# Interface mutations in a minibinder against dTDP-4-dehydrorhamnose 3,5-epimerase

A protein surface made of strands and loops presents nonpolar side chains, charged groups and exposed backbone side by side. A helical binder must fit this uneven surface while compensating for the water it displaces from polar atoms. Here that problem is posed to a 90-residue minibinder by bacterial dTDP-4-dehydrorhamnose 3,5-epimerase. All structures are predictions, and each outcome comes from comparing computed interfaces rather than from measurement.

Target sequence: MNVVRTELEGVVIIDPRVFGDARGFFFESYRADRYAAAGLPACFVQDNHSCSAAGTLRGLHYQLPHPQGKLIRVVRGSIFDVAVDIRKGSPTFGRWVGVVLSAENKRQLYVPPGFAHGFCVPAEASEMEYKCTDFYAPEHEHGIVWNDPTIGIAWPVAQPLLSEKDSAFGPLTPDRPDLPTYERADR

Starting binder sequence: SALNPEKLAELIKFLIKLEAEVGKEIKNEEVKIEMMEELPVLNDDLVKLYVKGSKPPKEYRKLMKKTKEDLEKMKEKIKEKIKELKKAAQ

Predicted structure:
Amino acid sequence: MNVVRTELEGVVIIDPRVFGDARGFFFESYRADRYAAAGLPACFVQDNHSCSAAGTLRGLHYQLPHPQGKLIRVVRGSIFDVAVDIRKGSPTFGRWVGVVLSAENKRQLYVPPGFAHGFCVPAEASEMEYKCTDFYAPEHEHGIVWNDPTIGIAWPVAQPLLSEKDSAFGPLTPDRPDLPTYERADR
Amino acid sequence: SALNPEKLAELIKFLIKLEAEVGKEIKNEEVKIEMMEELPVLNDDLVKLYVKGSKPPKEYRKLMKKTKEDLEKMKEKIKEKIKELKKAAQ
Repeated sequence: MNVVRTELEGVVIIDPRVFGDARGFFFESYRADRYAAAGLPACFVQDNHSCSAAGTLRGLHYQLPHPQGKLIRVVRGSIFDVAVDIRKGSPTFGRWVGVVLSAENKRQLYVPPGFAHGFCVPAEASEMEYKCTDFYAPEHEHGIVWNDPTIGIAWPVAQPLLSEKDSAFGPLTPDRPDLPTYERADR
Repeated sequence: SALNPEKLAELIKFLIKLEAEVGKEIKNEEVKIEMMEELPVLNDDLVKLYVKGSKPPKEYRKLMKKTKEDLEKMKEKIKEKIKELKKAAQ
């Protein structure tokens, strides 16, 4: 297992060790002891599975109160998966990381609480599975508009298929009342 | 002003297309794992440089060029491996 830390604190890429032969492949898609040693949370309470058509974009979503950490992987097809730092006062506020997750590359992305999450499906219908650290609470869901020019996400889909809800979110601004707060460790 | 997210988006599309080609055309899982390990991890490096600078640095253009060259090389490797596998199956 290879652990790649990103420029965004706590946003971590997991590259599982994959064993293959003429019959197929095997890898551990989750293992609590090794993932906790890599800095991921010890407990995930809800797993979700979705299928999205080519051209779909979902996000950018976050939940507050009851923020979620998400461990994301793709079981069929390919997505461009994105985390955005939305913590008020963060030194990386408004910055993003994007990763190609696919059934073929088996890569996983951990998006911690305090980050907005979105993805798009640029090539073929794709299925993703993700583990959540807290239960989905739709009454606490918030969003940032997917194409905020201040964030500047390099989406590989020019005209995405969006829900009405996702198309109607506002931009990220530091004075939004619905953002989590960053706390400096070196006061 | 010289660089924007659309250029990075085109490289991301290219990588996604190459991954899909490996998965579709190469059926031996050991060979697929080998080919996938050779694919560059493009967006991490490019995103790190982009996020770090509010303006595209000189290194961003150099990394974009290198990334495109690596993807073109990988495209040729995939073609040759597919050709080898088809010939071996005859």

Each design introduces a mutation into the running best, initially the starting binder, and is compared with it.

## Ile16→Leu

Binder Ile16, in helix 1, rests against target Val100 and Pro122. With leucine in its place, the design is predicted to bind far more weakly, and the model cannot place it reliably on the target. The two side chains are isomers, so shape is the likely issue: isoleucine branches closer to the backbone and may fill this space in a way that leucine cannot.

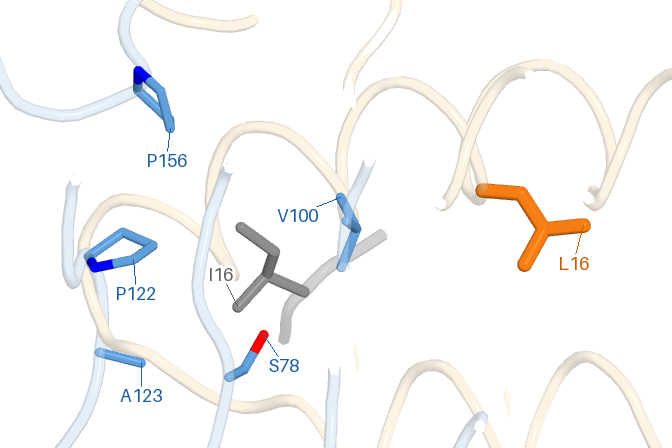
Overlay of binder Ile16→Leu near target Val100 and Pro122, with the old side chain gray, the new one orange and target residues blue. Here and below, any dashes link polar atoms that lie close in one sampled model; the text follows the consensus of the predictions, so the two can differ.

## Tyr50→Ser

In helix 2, binder Tyr50 only grazes target Trp96 and Gly152. Replacing it with serine gives a large predicted gain, and this design becomes the running best.

Ser50 lies against target Trp96 and Val97, hydrogen-bonding to Trp96 through its backbone and to the Gly98 backbone through its hydroxyl. Binder Val47 also gains contact with target Ile13 and Val99, and the backbone of binder Lys52 bonds to target Arg95. Removing the bulky ring probably lets this end of the helix settle against the strand.

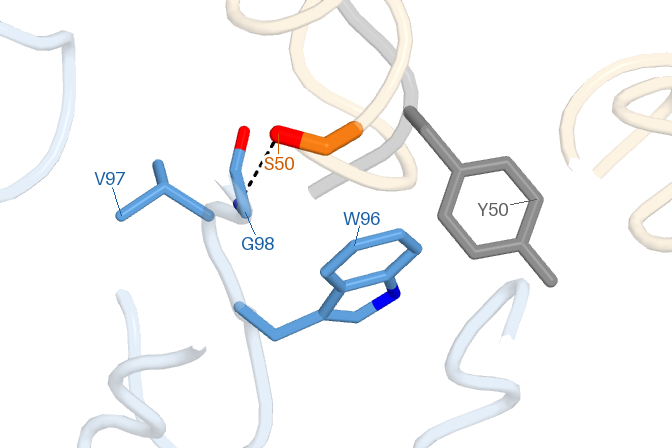
Overlay of binder Tyr50→Ser beside target Trp96, Val97 and Gly98.

## Ile16→His

This design puts histidine where binder Ile16 meets target Val100 and Pro122. The mutation is computed to be strongly unfavorable, and no dependable binding geometry emerges. A flat, polar ring probably suits these nonpolar neighbors poorly, and the leucine result suggests that the position is selective for shape as well.

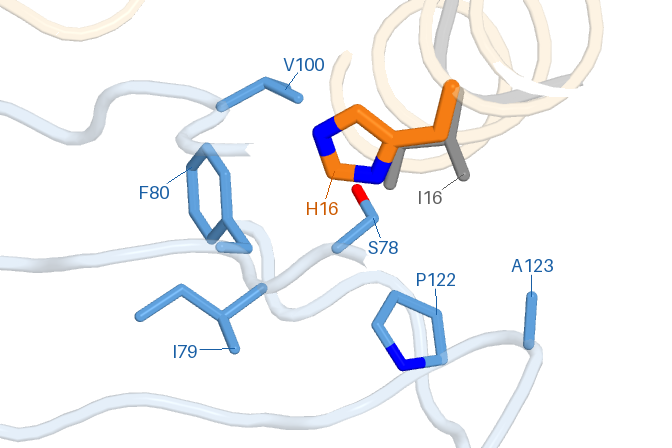
Overlay of binder Ile16→His near target Phe80, Val100 and Pro122.

## Asn43→Asp

Binder Asn43, in helix 2, hydrogen-bonds to the backbone of target Val100 and leans on Arg107. The aspartate design is much less likely to bind, by the model, which finds no convincing arrangement for the complex. Aspartate keeps the shape of asparagine but lacks its amide hydrogen-bond donor. A negative charge facing a backbone carbonyl could explain the loss, despite the nearby arginine.

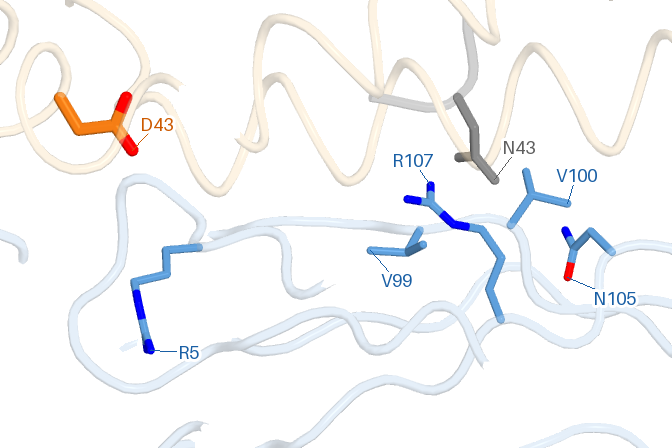
Overlay of binder Asn43→Asp near target Val100, Asn105 and Arg107.

## Glu29→Met

At the start of helix 2, binder Glu29 lies against target Gly24 and Phe25. Methionine here brings a large predicted loss and leaves the binder's placement uncertain. Since methionine could also pack against an aromatic ring, these contacts alone do not explain the preference for glutamate.

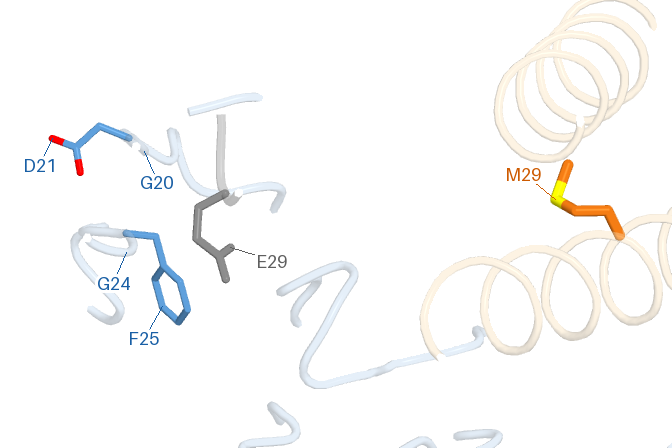
Overlay of binder Glu29→Met near target Asp21, Gly24 and Phe25.

## Ser50→Asp

Binder Ser50 sits on target Trp96 and Val97 and forms hydrogen bonds with Trp96 and the Gly98 backbone. With aspartate, the design is predicted to bind much more weakly, and its contacts cannot be assigned with confidence. A carboxylate is larger than a hydroxyl, costly to strip of water and normally unable to donate a hydrogen bond. Taken with tyrosine, it suggests that this close approach needs a small, neutral residue.

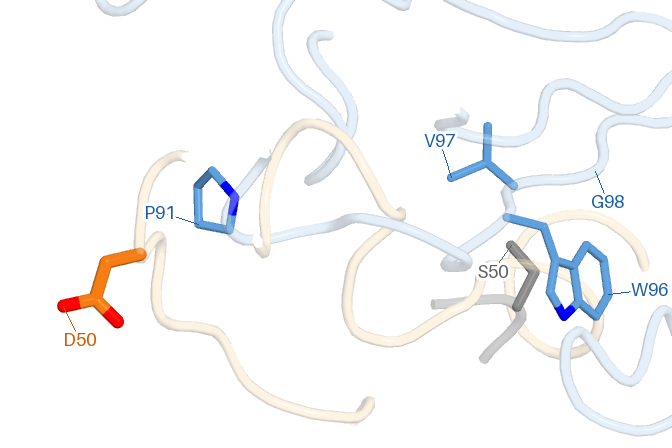
Overlay of binder Ser50→Asp beside target Trp96, Val97 and Gly98.

## Leu8→Arg

Binder Leu8, in helix 1, touches target Trp96 and Ala154. Arginine is computed to be highly unfavorable, with no well-defined complex. The mutation probably forces a long, charged side chain into a spot where leucine covers an indole ring and a methyl group.

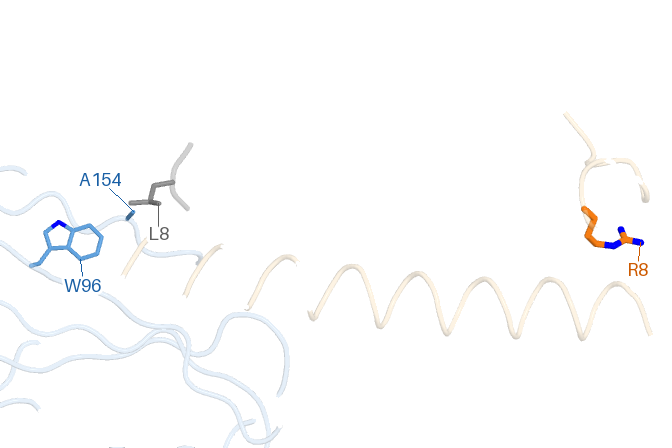
Overlay of binder Leu8→Arg near target Trp96 and Ala154.

## Ile33→Phe

In helix 2, binder Ile33 contacts target Val18. Phenylalanine leaves predicted binding about the same, so isoleucine stays. The ring keeps the Val18 contact and reaches target Gly20. Elsewhere, binder Asp44 gains contact with target Val4, while binder Lys52 loses a hydrogen bond to the backbone of target Thr150. Position 33 appears to have room for a larger nonpolar group without rewarding it.

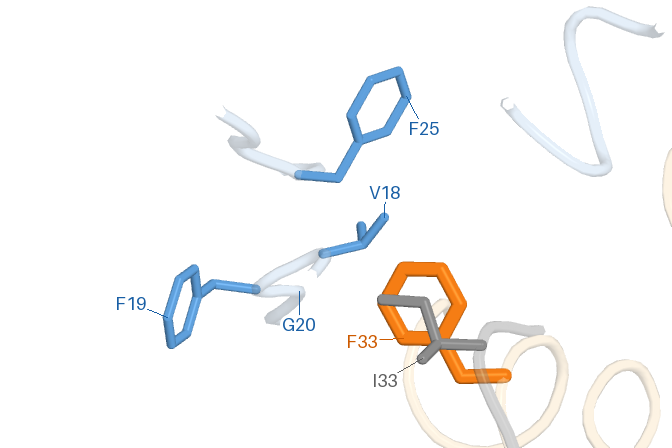
Binder Ile33→Phe beside target Val18, Phe19 and Gly20.

## Asn43→Phe

An aromatic ring replaces binder Asn43, which bonds to the backbone of target Val100 and touches Arg107. The result is a predicted loss. Phe43 makes nonpolar contact with Val100, but the hydrogen bond and the Arg107 contact disappear, and binder Leu15 no longer reaches Val100. Neither phenylalanine nor aspartate can donate a side-chain hydrogen bond, which suggests that the amide is what matters here.

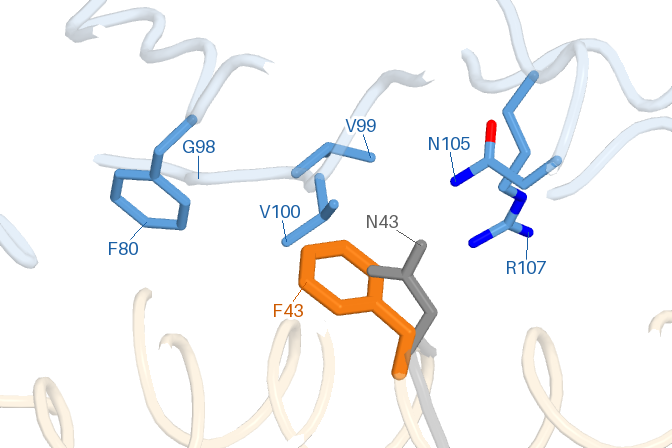
Binder Asn43→Phe near target Val99, Val100 and Arg107.

## Glu30→Lys

Binder Glu30, in helix 2, makes only marginal contact with target Gly20 and Asp21. Reversing its charge makes the design more likely to bind, by the model, and Lys30 joins Ser50 in the running best.

Lysine remains just as peripheral. Binder Asp44 picks up target Val4 and binder Lys52 loses its bond to target Thr150, but the same shifts accompany Ile33→Phe without benefit. Relief of repulsion from target Asp21 is plausible, although the contacts offer no clear explanation.

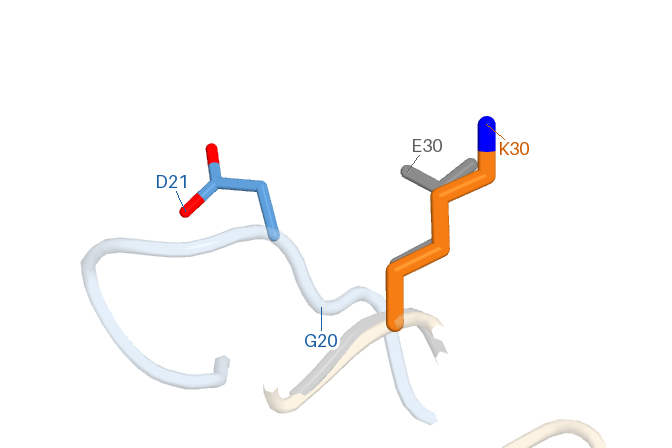
Binder Glu30→Lys near target Gly20 and Asp21.

## Leu3→Tyr

Leu3, in the binder's N-terminal loop, has no consistent contact with the target. The tyrosine design is predicted to bind more tightly and becomes the running best. Tyr3 hydrogen-bonds to target Trp96 and to the backbone of Gly152, against which it also rests. Its long, rigid ring probably delivers the hydroxyl to polar partners that leucine cannot use, extending the interface at its edge.

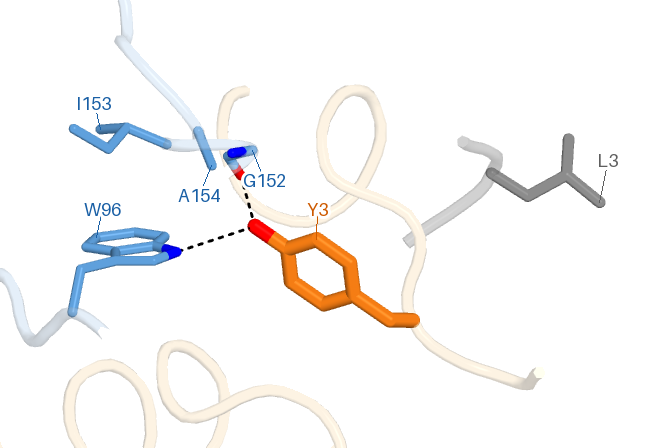
Overlay of binder Leu3→Tyr near target Trp96 and Gly152.

## Ala20→Met

Binder Ala20, in helix 1, lacks a regular partner on the target. Methionine is computed to be roughly neutral and is not carried forward. It does reach target Ala123, but so small a contact may only offset the cost of ordering a flexible side chain.

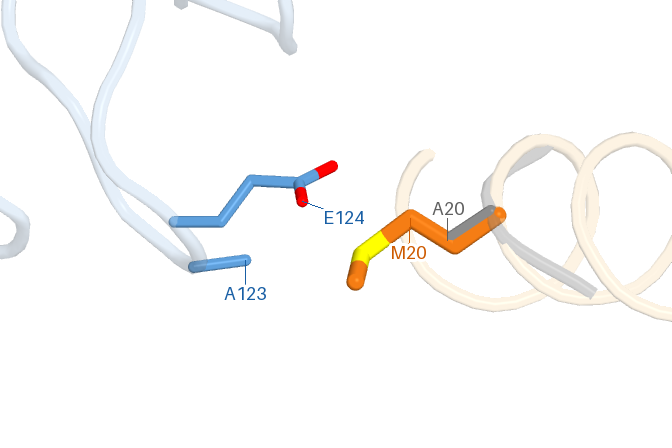
Binder Ala20→Met near target Ala123 and Glu124.

## Lys13→Met

In helix 1, binder Lys13 lies against target Pro156. Predicted binding hardly changes with methionine, and lysine is retained. Met13 touches both target Pro122 and Pro156, while binder Glu29 loses its backbone hydrogen bond with target Asp21 and its contact with Phe25. The added packing and the distant losses may cancel.

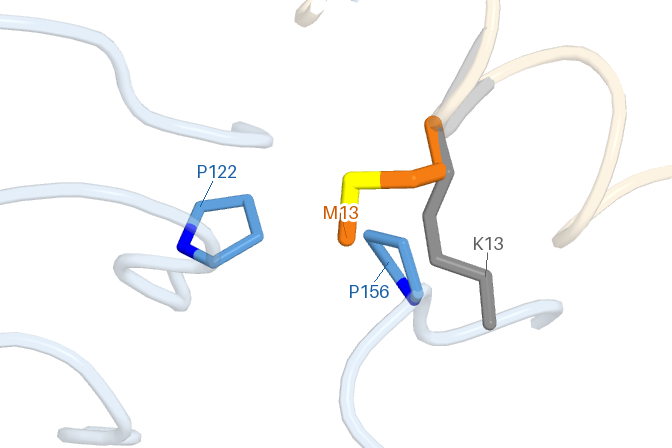
Binder Lys13→Met beside target Pro122 and Pro156.

## Glu29→Met with Tyr3 and Lys30 present

In the running best, binder Glu29 contacts target Gly24 and Phe25 and shares a backbone-to-backbone hydrogen bond with target Asp21. Methionine again produces a large predicted loss, with no trustworthy placement of the binder. Its backbone could in principle make the same bond, so glutamate may act indirectly, perhaps by stabilizing the start of helix 2, where negative charge is generally favorable.

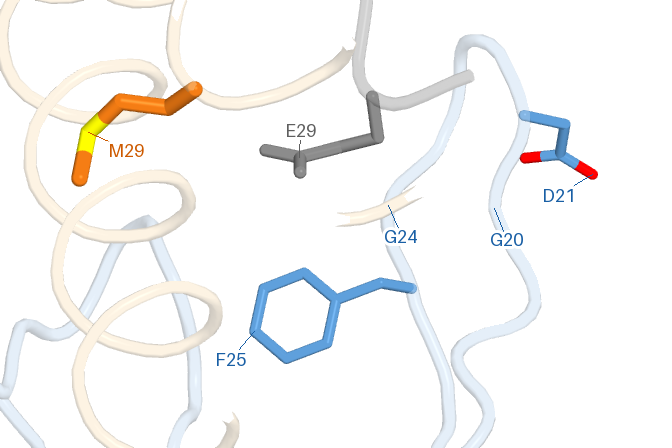
Overlay of binder Glu29→Met near target Gly20, Asp21, Gly24 and Phe25.

## Lys30→Glu

Binder Lys30, which just brushes target Gly20 and Asp21, reverts to glutamate. The design is about as likely to bind as before, by the model, and the running best keeps lysine. Glu30 makes the same glancing contacts. The earlier predicted benefit of lysine is therefore uncertain: it may depend on the background, which now includes Tyr3, or reflect variation between predictions.

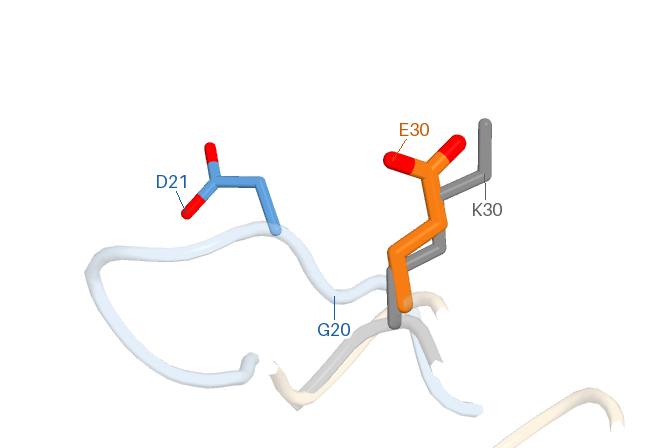
Binder Lys30→Glu near target Gly20 and Asp21.

## Asn28→Met

Binder Asn28, in the loop preceding helix 2, touches target Ala22. With methionine, the design is predicted to bind far more weakly, and its position on the target is unresolved. That contact hardly accounts for the effect. Asparagine often caps the start of a helix, so the mutation may disturb the binder's own turn.

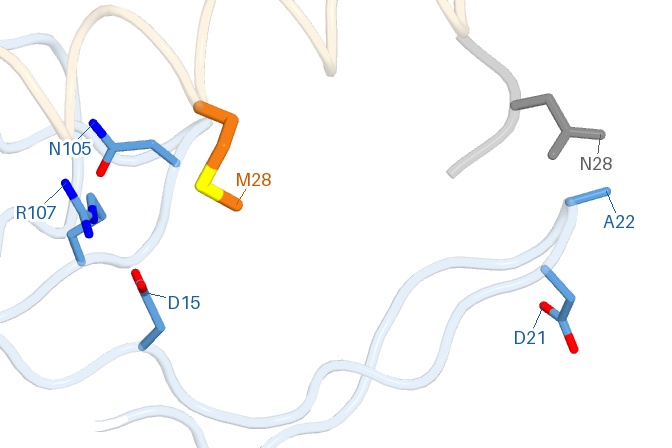
Overlay of binder Asn28→Met near target Asp21 and Ala22.

## Leu3→Tyr + Glu30→Lys + Tyr50→Ser

The best design overall carries these three mutations. It is predicted to bind far more tightly than the starting binder, and its interface is modelled with confidence.

Final binder sequence: SAYNPEKLAELIKFLIKLEAEVGKEIKNEKVKIEMMEELPVLNDDLVKLSVKGSKPPKEYRKLMKKTKEDLEKMKEKIKEKIKELKKAAQ

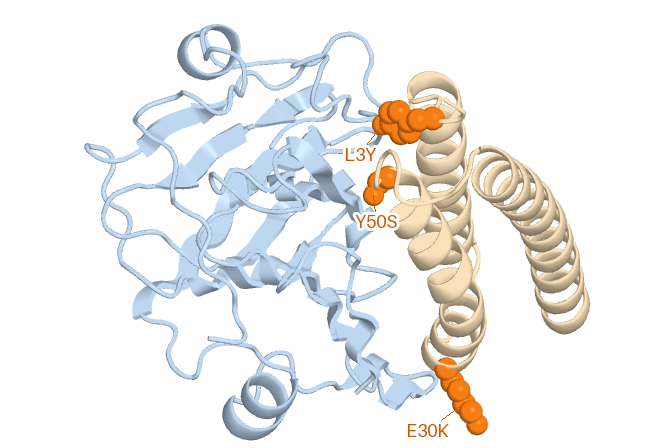
The whole complex, with the target pale blue, the binder pale orange and the side chains from Leu3→Tyr + Glu30→Lys + Tyr50→Ser as orange spheres.

## What this target wants from a binder

Along helix 1, the predictions favor well-fitted nonpolar side chains: binder Leu8 against target Trp96 and Ala154, and binder Ile16 against target Val100 and Pro122. Where the target exposes backbone, they favor neutral hydrogen-bonding groups of the right reach. These are a small serine at binder position 50 for target Gly98, an asparagine at 43 for target Val100, and a tyrosine at 3 for target Gly152 and the neighboring Trp96. Binder Asn28 and Glu29 are best retained, although only methionine is compared with them.

The modelled interface also includes salt bridges from binder Lys32, Asp44 and Lys55 to target Glu104, Arg107 and Glu7, respectively, whose contributions no design tests. Lysine at binder position 30 is at most a conditional preference, and extra nonpolar contact at 13, 20 or 33 brings no clear predicted gain. The predictions argue against leucine or histidine at 16, arginine at 8, bulk or negative charge at 43 and 50, and methionine at 28 or 29.